# Tuning a nanobody against segregation and condensation protein B

The target is segregation and condensation protein B from *Ignavigranum ruoffiae*.

Target sequence: MLIKRIAALIFVAGDQGISLNEIANILDKSPTVIRQQIEFLQEKVSQSDWIPVELKEYNQLYRWVTQEAYAEDIVKWARNPINQKLSRAQVETLAIIAYRQPITRMSIDQIRGVSSQNMIQRLIQRNLVEIVGEVESPGRPHLYGVSDYFMDYFGLKSLDDLPPLRDLALNAELAESNLFSLKHWTPEQEQSLFEEE

Starting nanobody, numbered sequentially along the chain: QVQLVESGGGLVQPGGSLRLSCAASGINFKYATVGWYRQAPGKQRELVARSIRRYTPEYADSVKGRFTISRDNDKSTVYLQMNSLKPEDTAVYYCNIRIDYGPEYGSRESWGQGTQVTVSS

Structure prediction before any mutation:
Amino acid sequence: MLIKRIAALIFVAGDQGISLNEIANILDKSPTVIRQQIEFLQEKVSQSDWIPVELKEYNQLYRWVTQEAYAEDIVKWARNPINQKLSRAQVETLAIIAYRQPITRMSIDQIRGVSSQNMIQRLIQRNLVEIVGEVESPGRPHLYGVSDYFMDYFGLKSLDDLPPLRDLALNAELAESNLFSLKHWTPEQEQSLFEEE
Amino acid sequence: QVQLVESGGGLVQPGGSLRLSCAASGINFKYATVGWYRQAPGKQRELVARSIRRYTPEYADSVKGRFTISRDNDKSTVYLQMNSLKPEDTAVYYCNIRIDYGPEYGSRESWGQGTQVTVSS
Repeated sequence: MLIKRIAALIFVAGDQGISLNEIANILDKSPTVIRQQIEFLQEKVSQSDWIPVELKEYNQLYRWVTQEAYAEDIVKWARNPINQKLSRAQVETLAIIAYRQPITRMSIDQIRGVSSQNMIQRLIQRNLVEIVGEVESPGRPHLYGVSDYFMDYFGLKSLDDLPPLRDLALNAELAESNLFSLKHWTPEQEQSLFEEE
Repeated sequence: QVQLVESGGGLVQPGGSLRLSCAASGINFKYATVGWYRQAPGKQRELVARSIRRYTPEYADSVKGRFTISRDNDKSTVYLQMNSLKPEDTAVYYCNIRIDYGPEYGSRESWGQGTQVTVSS
């Protein structure tokens, strides 16, 4: 199944793309063999009536790209706010849920010091957070936890693999924000991690 | 009302295998912590295996590598596969289901009636 191994590597490489030589090195095959398989794959894909992607080479990098016929649909999808990057507030709320689940909105609000209703709704819309139960008390408040998609999003096989809070905050800082430093995590991490509060 | 029905116990020779099942009803099984405990005559009930959703299963040291806990959320059923059974594994095995409502509301626990496992020649 060499052709499928090649197709999978190009898929995983995404927008970055992957070179012929890199594929050959990973699969321990000659570049000539890999090129022959890529040419065959390109032909089979181009002849399909129902495959909406093409295999393209730009600057010696291979990528899967959508066919031009579907560009308008992709633009509409990309402009949907649900498909945009997580905001700083969303990442903060997600981290609290990941480490404290199962947890109510009231508890999340207390940890954050502000209302989290909109953040939770957005995280549910993105399928990163789900309702995992209800409390048997007046009002029947929902309990929130992370979803299967959350596990895939962060490449986790188990919540045992969830990084220490400091590392998660650093990852968020590389994206948007460093608000992951919450007082609740440990007494030794109290004000030293809350530089900005 | 939570109901737990265990099955799969019995008599088996040393080195043999058994699979215990526990079917749950009246509970949100998908998000519950489920587990197996056992109690030998004259001994205290001890944890055998525990499954917390999205965490690696927890096992007693005496059963690691021999027993495997698993769950089928669609059937609301938890299983205990017991391999390489020893006479020391003889006990009544209990299914346990626990729902955690967080720090403000605590948790609720339910136990099955138990199923006997006997390992002897």

The structures and binding effects described here all come from computation, and none is an experimental result.

## The binder's aromatic contacts

Round 1 changes the binder's tyrosine 31 to lysine and tyrosine 101 to histidine. Tyr31, in CDR1, hydrogen-bonds to target Glu130 and rests against Val132, while Tyr101, in CDR3, lies against target Val135 and Leu143. The pair is predicted to be tolerated, with no clear gain, so the starting design remains the parent. In a different pose, Lys31 forms a salt bridge with Glu130, perhaps offsetting the lost ring contacts, and His101 finds no steady partner.

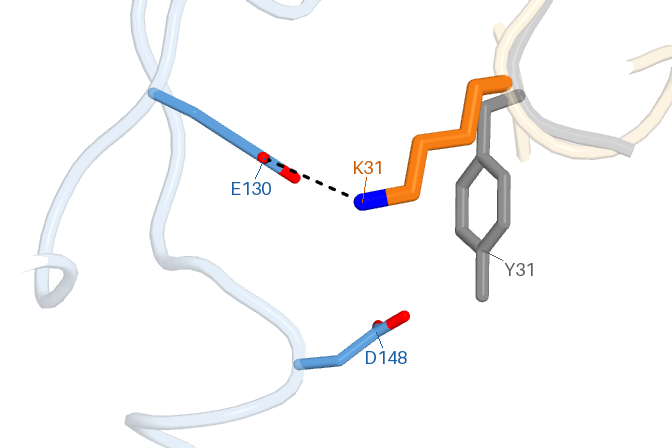
Tyrosine 31 to lysine near target Glu130 and Asp148, with the old binder overlaid on the new pose (old side chain gray, new orange, target blue). Here and below, any dashes link polar atoms that lie close in one sampled model; the discussion ignores those that don't recur across predictions.

## CDR2 and the target surface from Val146 to Asp161

Round 2 changes arginine 53 to tryptophan, threonine 56 to tyrosine and glutamate 104 to serine. Arg53 and Glu104 only graze the target, whereas Thr56 hydrogen-bonds to its Ser158 and Asp160. This set is predicted to strengthen binding and becomes the parent.

The pose shifts. Tyr56 keeps the backbone hydrogen bonds, lies along target Ser158, Asp160 and Asp161, and adds a hydrogen bond to Asp161. Ser104 reaches target Met106 and Gln110, while Trp53 makes no lasting contact. The larger ring at 56 plausibly helps, though it is not tested alone.

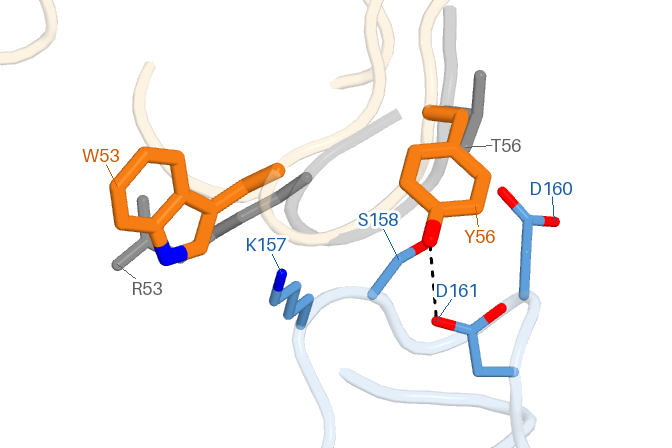
Threonine 56 to tyrosine and arginine 53 to tryptophan near target Ser158, Asp160 and Asp161, with the old binder overlaid on the new pose.

Round 3 changes tryptophan 53 to tyrosine, arginine 54 to leucine and aspartate 100 to asparagine. Trp53 has no steady partner, and Asp100 sits near the like-charged target Glu190. Arg54 forms a salt bridge with target Asp148, lies against Met151 and Leu159, and hydrogen-bonds to Val146, Ser158 and Leu159. The variant is predicted to bind far more weakly. It cannot be placed reliably, so new contacts offer no explanation.

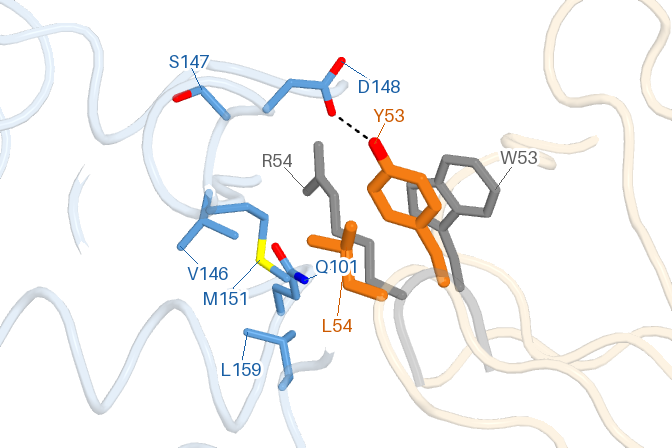
Arginine 54 to leucine and tryptophan 53 to tyrosine, with target Val146, Asp148, Met151 and Leu159.

Round 4 changes only arginine 54 to leucine and aspartate 100 to asparagine, the residues beside target Asp148 and Glu190 respectively. The pair is predicted to be severely damaging. Again the pose is uncertain, but the loss evidently does not require Tyr53. Removing the Arg54 salt bridge is a plausible cause.

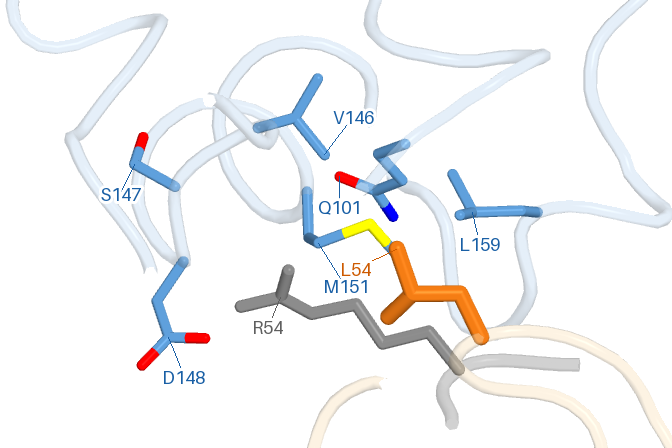
Arginine 54 to leucine, overlaid on the parent's pose beside target Asp148, Met151 and Leu159.

Round 5 combines arginine 54 to leucine with tyrosine 56 to threonine and serine 104 to glutamate. The old residues engage target Asp148, Asp161 and Gln110 respectively. Binding is predicted to weaken sharply. Leu54 still meets target Met151 and Leu159, and Glu104 keeps the serine's contacts. However, CDR2 loses its links to both Asp148 and Asp161, which may be the cost.

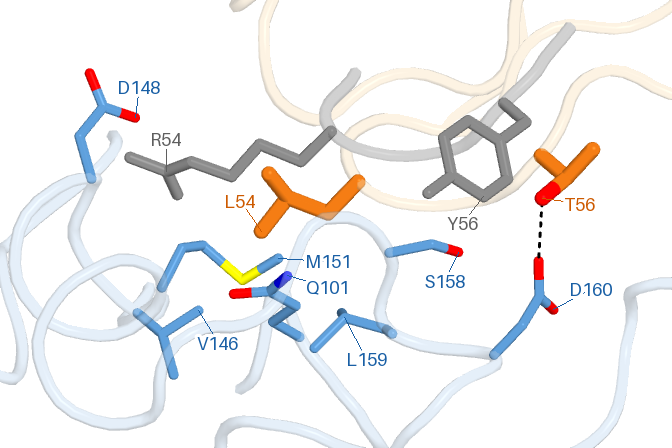
Arginine 54 to leucine and tyrosine 56 to threonine, with target Asp148, Met151, Leu159 and Asp160.

Round 6 changes arginine 54 to histidine, arginine 98 to lysine and isoleucine 99 to valine. Arg54 pairs with target Asp148, Arg98 has no steady contact, and Ile99 touches target Pro102. The prediction is weaker binding. His54 keeps the hydrophobic contacts but offers Asp148 a hydrogen bond in place of a salt bridge, and the shorter Val99 misses Pro102. Either loss could matter.

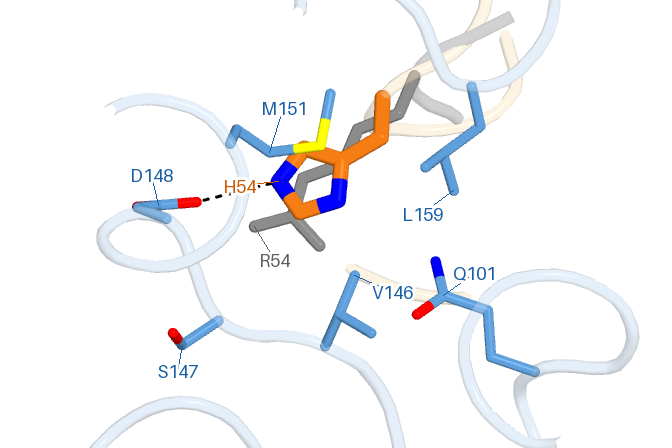
Arginine 54 to histidine, with target Val146, Asp148, Met151 and Leu159.

Round 7 changes alanine 32 to glutamine, arginine 54 to leucine and tyrosine 55 to arginine. Ala32 has no steady contact, Arg54 pairs with target Asp148, and Tyr55 lies against target Leu159 and Asp160. The combination is predicted to be advantageous, and all three changes carry forward.

In a shifted pose, Leu54 nestles against target Val146, Met151 and Leu159. Arg55 keeps the tyrosine's contacts and adds a salt bridge to Asp160, while Gln32 finds no partner. Leucine thus suits position 54 in this setting, possibly because Arg55 replaces the positive charge that CDR2 lost in the earlier leucine variants.

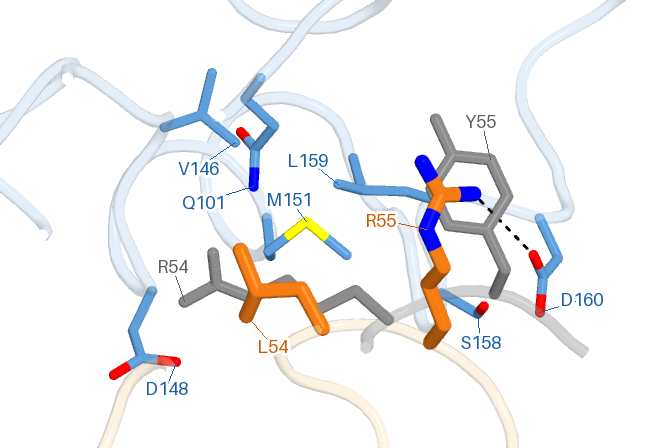
Arginine 54 to leucine and tyrosine 55 to arginine, with target Val146, Met151, Leu159 and Asp160.

## CDR3 and its neighboring loops

Round 8 changes arginine 55 to glutamine, tyrosine 101 to arginine and serine 104 to threonine. Arg55 pairs with target Asp160, Tyr101 lies along target Glu134 to Glu136, and Ser104 brushes target Ser107. This variant is predicted to bind much more weakly, and no dependable pose emerges. It gives up a salt bridge and an aromatic contact together, so the blame cannot be divided.

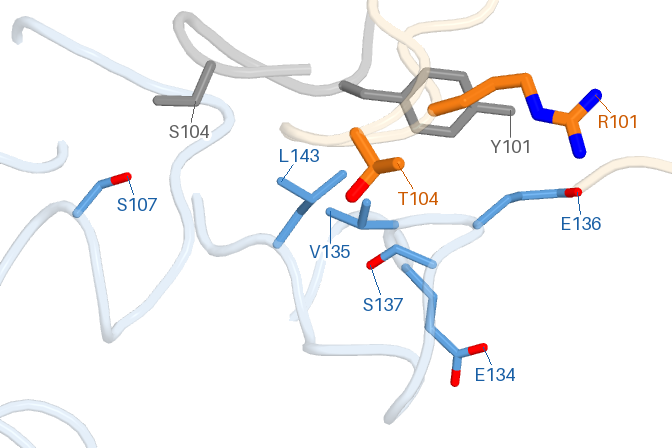
Tyrosine 101 to arginine and serine 104 to threonine, overlaid on the parent's pose near target Ser107, Val135 and Glu136.

Round 9 changes lysine 30 to glycine, aspartate 100 to serine and glycine 102 to leucine. Lys30 forms salt bridges with target Glu130 and Asp148, Asp100 rests on target Pro102, and Gly102 skims that proline. The set is predicted to weaken binding greatly. The nanobody docks differently, with Ser100 and Leu102 hydrogen-bonding to target Tyr149. Glycine cannot bridge the two acids, and the new contacts apparently do not compensate.

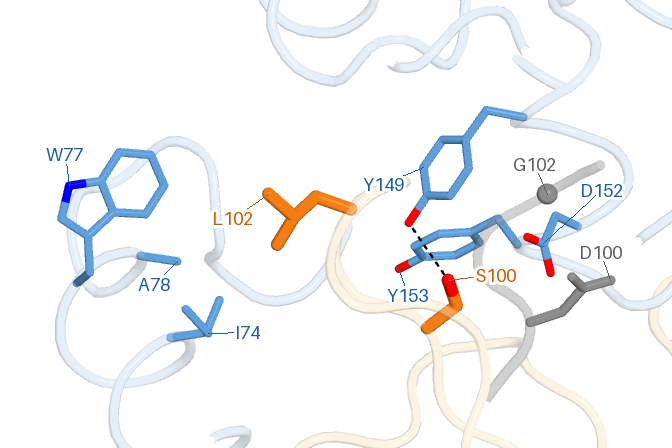
Aspartate 100 to serine and glycine 102 to leucine near target Tyr149 and Tyr153, with the old binder overlaid on the new pose.

Round 10 changes tyrosine 31 to threonine, arginine 55 to lysine and aspartate 100 to tyrosine. The old residues contact target Glu130 and Val132, Leu159 and Asp160, and Pro102, respectively. The changes are predicted to be highly damaging, and the pose is unresolved. Keeping a positive charge at 55 does not protect this combination, although the lysine itself may be harmless.

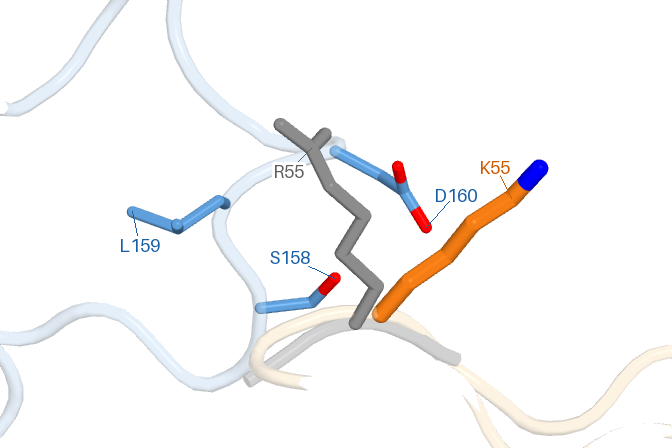
Arginine 55 to lysine, overlaid on the parent's pose beside target Ser158, Leu159 and Asp160.

Round 11 changes tyrosine 31 to leucine, aspartate 100 to glutamate and proline 103 to arginine. Tyr31 hydrogen-bonds to target Glu130, Asp100 touches target Pro102, and Pro103 only grazes the target. Much weaker binding is predicted, without a trustworthy pose. Leucine offers Glu130 no polar partner, unlike the lysine of round 1, and losing the proline may also loosen CDR3.

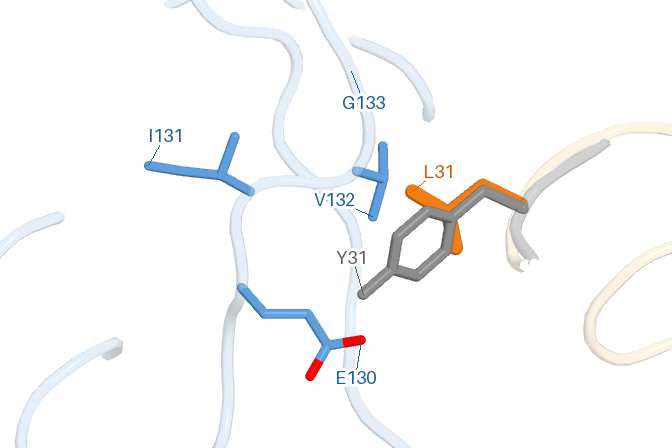
Tyrosine 31 to leucine, overlaid on the parent's pose beside target Glu130 and Val132.

## The target surface around Leu159

Round 12 changes tryptophan 53 to tyrosine, leucine 54 to glycine and tyrosine 56 to threonine. Trp53 makes only glancing contacts, Leu54 meets target Val146, Met151 and Leu159, and Tyr56 reaches target Asp161. The design is predicted to bind far more weakly and has no reliable placement. Glycine would leave the hydrophobic patch uncovered, which probably contributes.

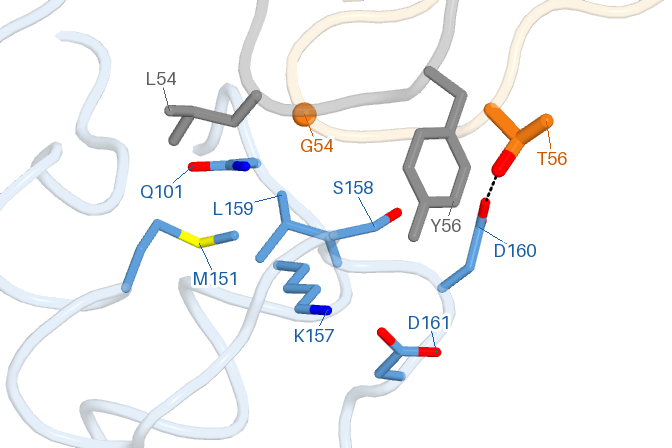
Leucine 54 to glycine and tyrosine 56 to threonine, with target Met151, Leu159, Asp160 and Asp161.

Round 13 changes arginine 55 to tyrosine and tyrosine 56 to threonine, at the residues bonded to target Asp160 and Asp161. Restoring these starting residues is predicted to weaken binding. Tyr55 still lies against Leu159 and Asp160 but cannot form the salt bridge, and Thr56 hydrogen-bonds to Ser158 and Asp160 without reaching Asp161. Together, the two positions appear to earn something from engaging this acidic pair.

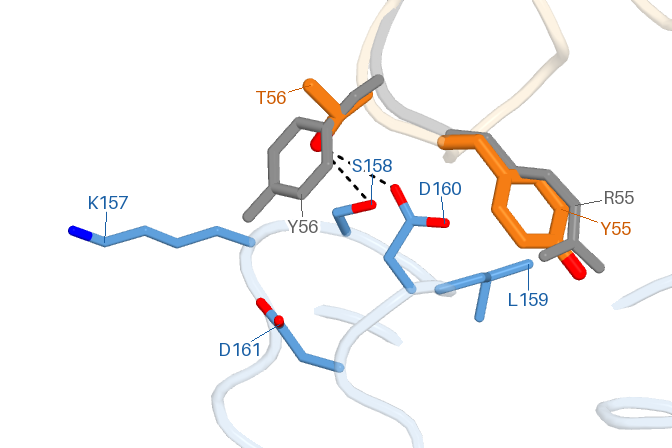
Arginine 55 to tyrosine and tyrosine 56 to threonine, with target Ser158, Leu159, Asp160 and Asp161.

## The flanks of the interface

Round 14 changes aspartate 100 to asparagine and serine 104 to glutamate. Asp100 rests on target Pro102, and Ser104 only brushes target Ser107. This design is predicted to bind more tightly and becomes the parent.

Asn100 keeps the proline contact without a charge, and the longer Glu104 hydrogen-bonds to Ser107. Either could help. Each also appeared in earlier, weaker variants, suggesting that those suffered from the accompanying CDR2 changes.

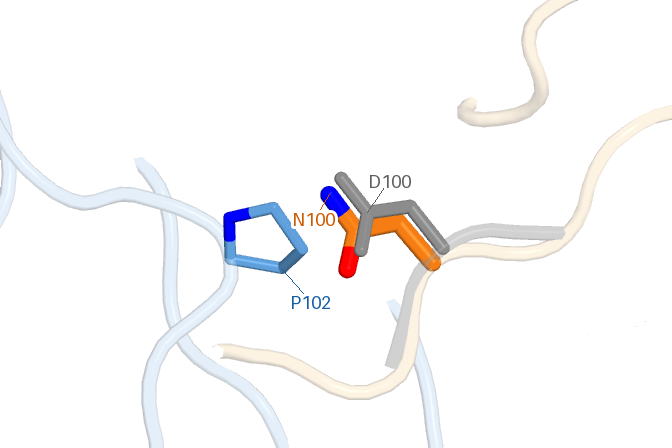
Aspartate 100 to asparagine beside target Pro102.

Round 15 changes tyrosine 31 to leucine, tyrosine 56 to arginine and glutamate 104 to leucine. The old side chains hydrogen-bond to target Glu130, Asp161 and Ser107 respectively. The trio is predicted to be very damaging, and no credible pose results. Even beside the target's aspartates, an arginine at 56 does not rescue the set, perhaps because both leucines give up polar contacts.

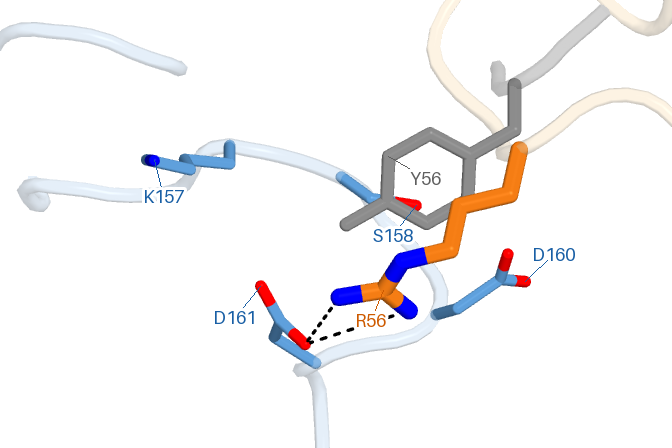
Tyrosine 56 to arginine, with target Ser158, Asp160 and Asp161.

## What this target wants from a binder

The best design is the one from round 14. It has a confidently modelled interface and is predicted to bind far more tightly than the starting nanobody.

Final sequence: QVQLVESGGGLVQPGGSLRLSCAASGINFKYQTVGWYRQAPGKQRELVARSIWLRYPEYADSVKGRFTISRDNDKSTVYLQMNSLKPEDTAVYYCNIRINYGPEYGSRESWGQGTQVTVSS

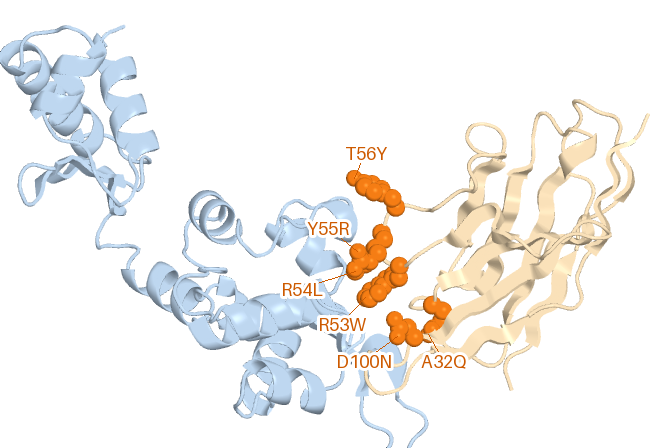
The final complex, with the target pale blue, the binder pale orange and side chains that differ from the start as orange spheres.

In CDR2, the predictions favor a hydrophobic side chain at 54 against target Val146, Met151 and Leu159, together with arginine at 55 to pair with Asp160. At 56 they favor tyrosine, which reaches Asp161.

In CDR1, the favored design keeps Lys30 bridging target Glu130 and Asp148, and Tyr31 offering a hydroxyl to Glu130 and a ring to Val132. In CDR3, it places neutral Asn100 on target Pro102, Tyr101 and Tyr105 against Val135, Glu104 within reach of Ser107, and Arg108 opposite Glu136.

The predictions argue against leaving CDR2 without an arginine at 54 or 55, replacing Lys30 or Leu54 with glycine, and putting leucine or threonine at 31. Because every round made several changes, these preferences are inferences from combinations.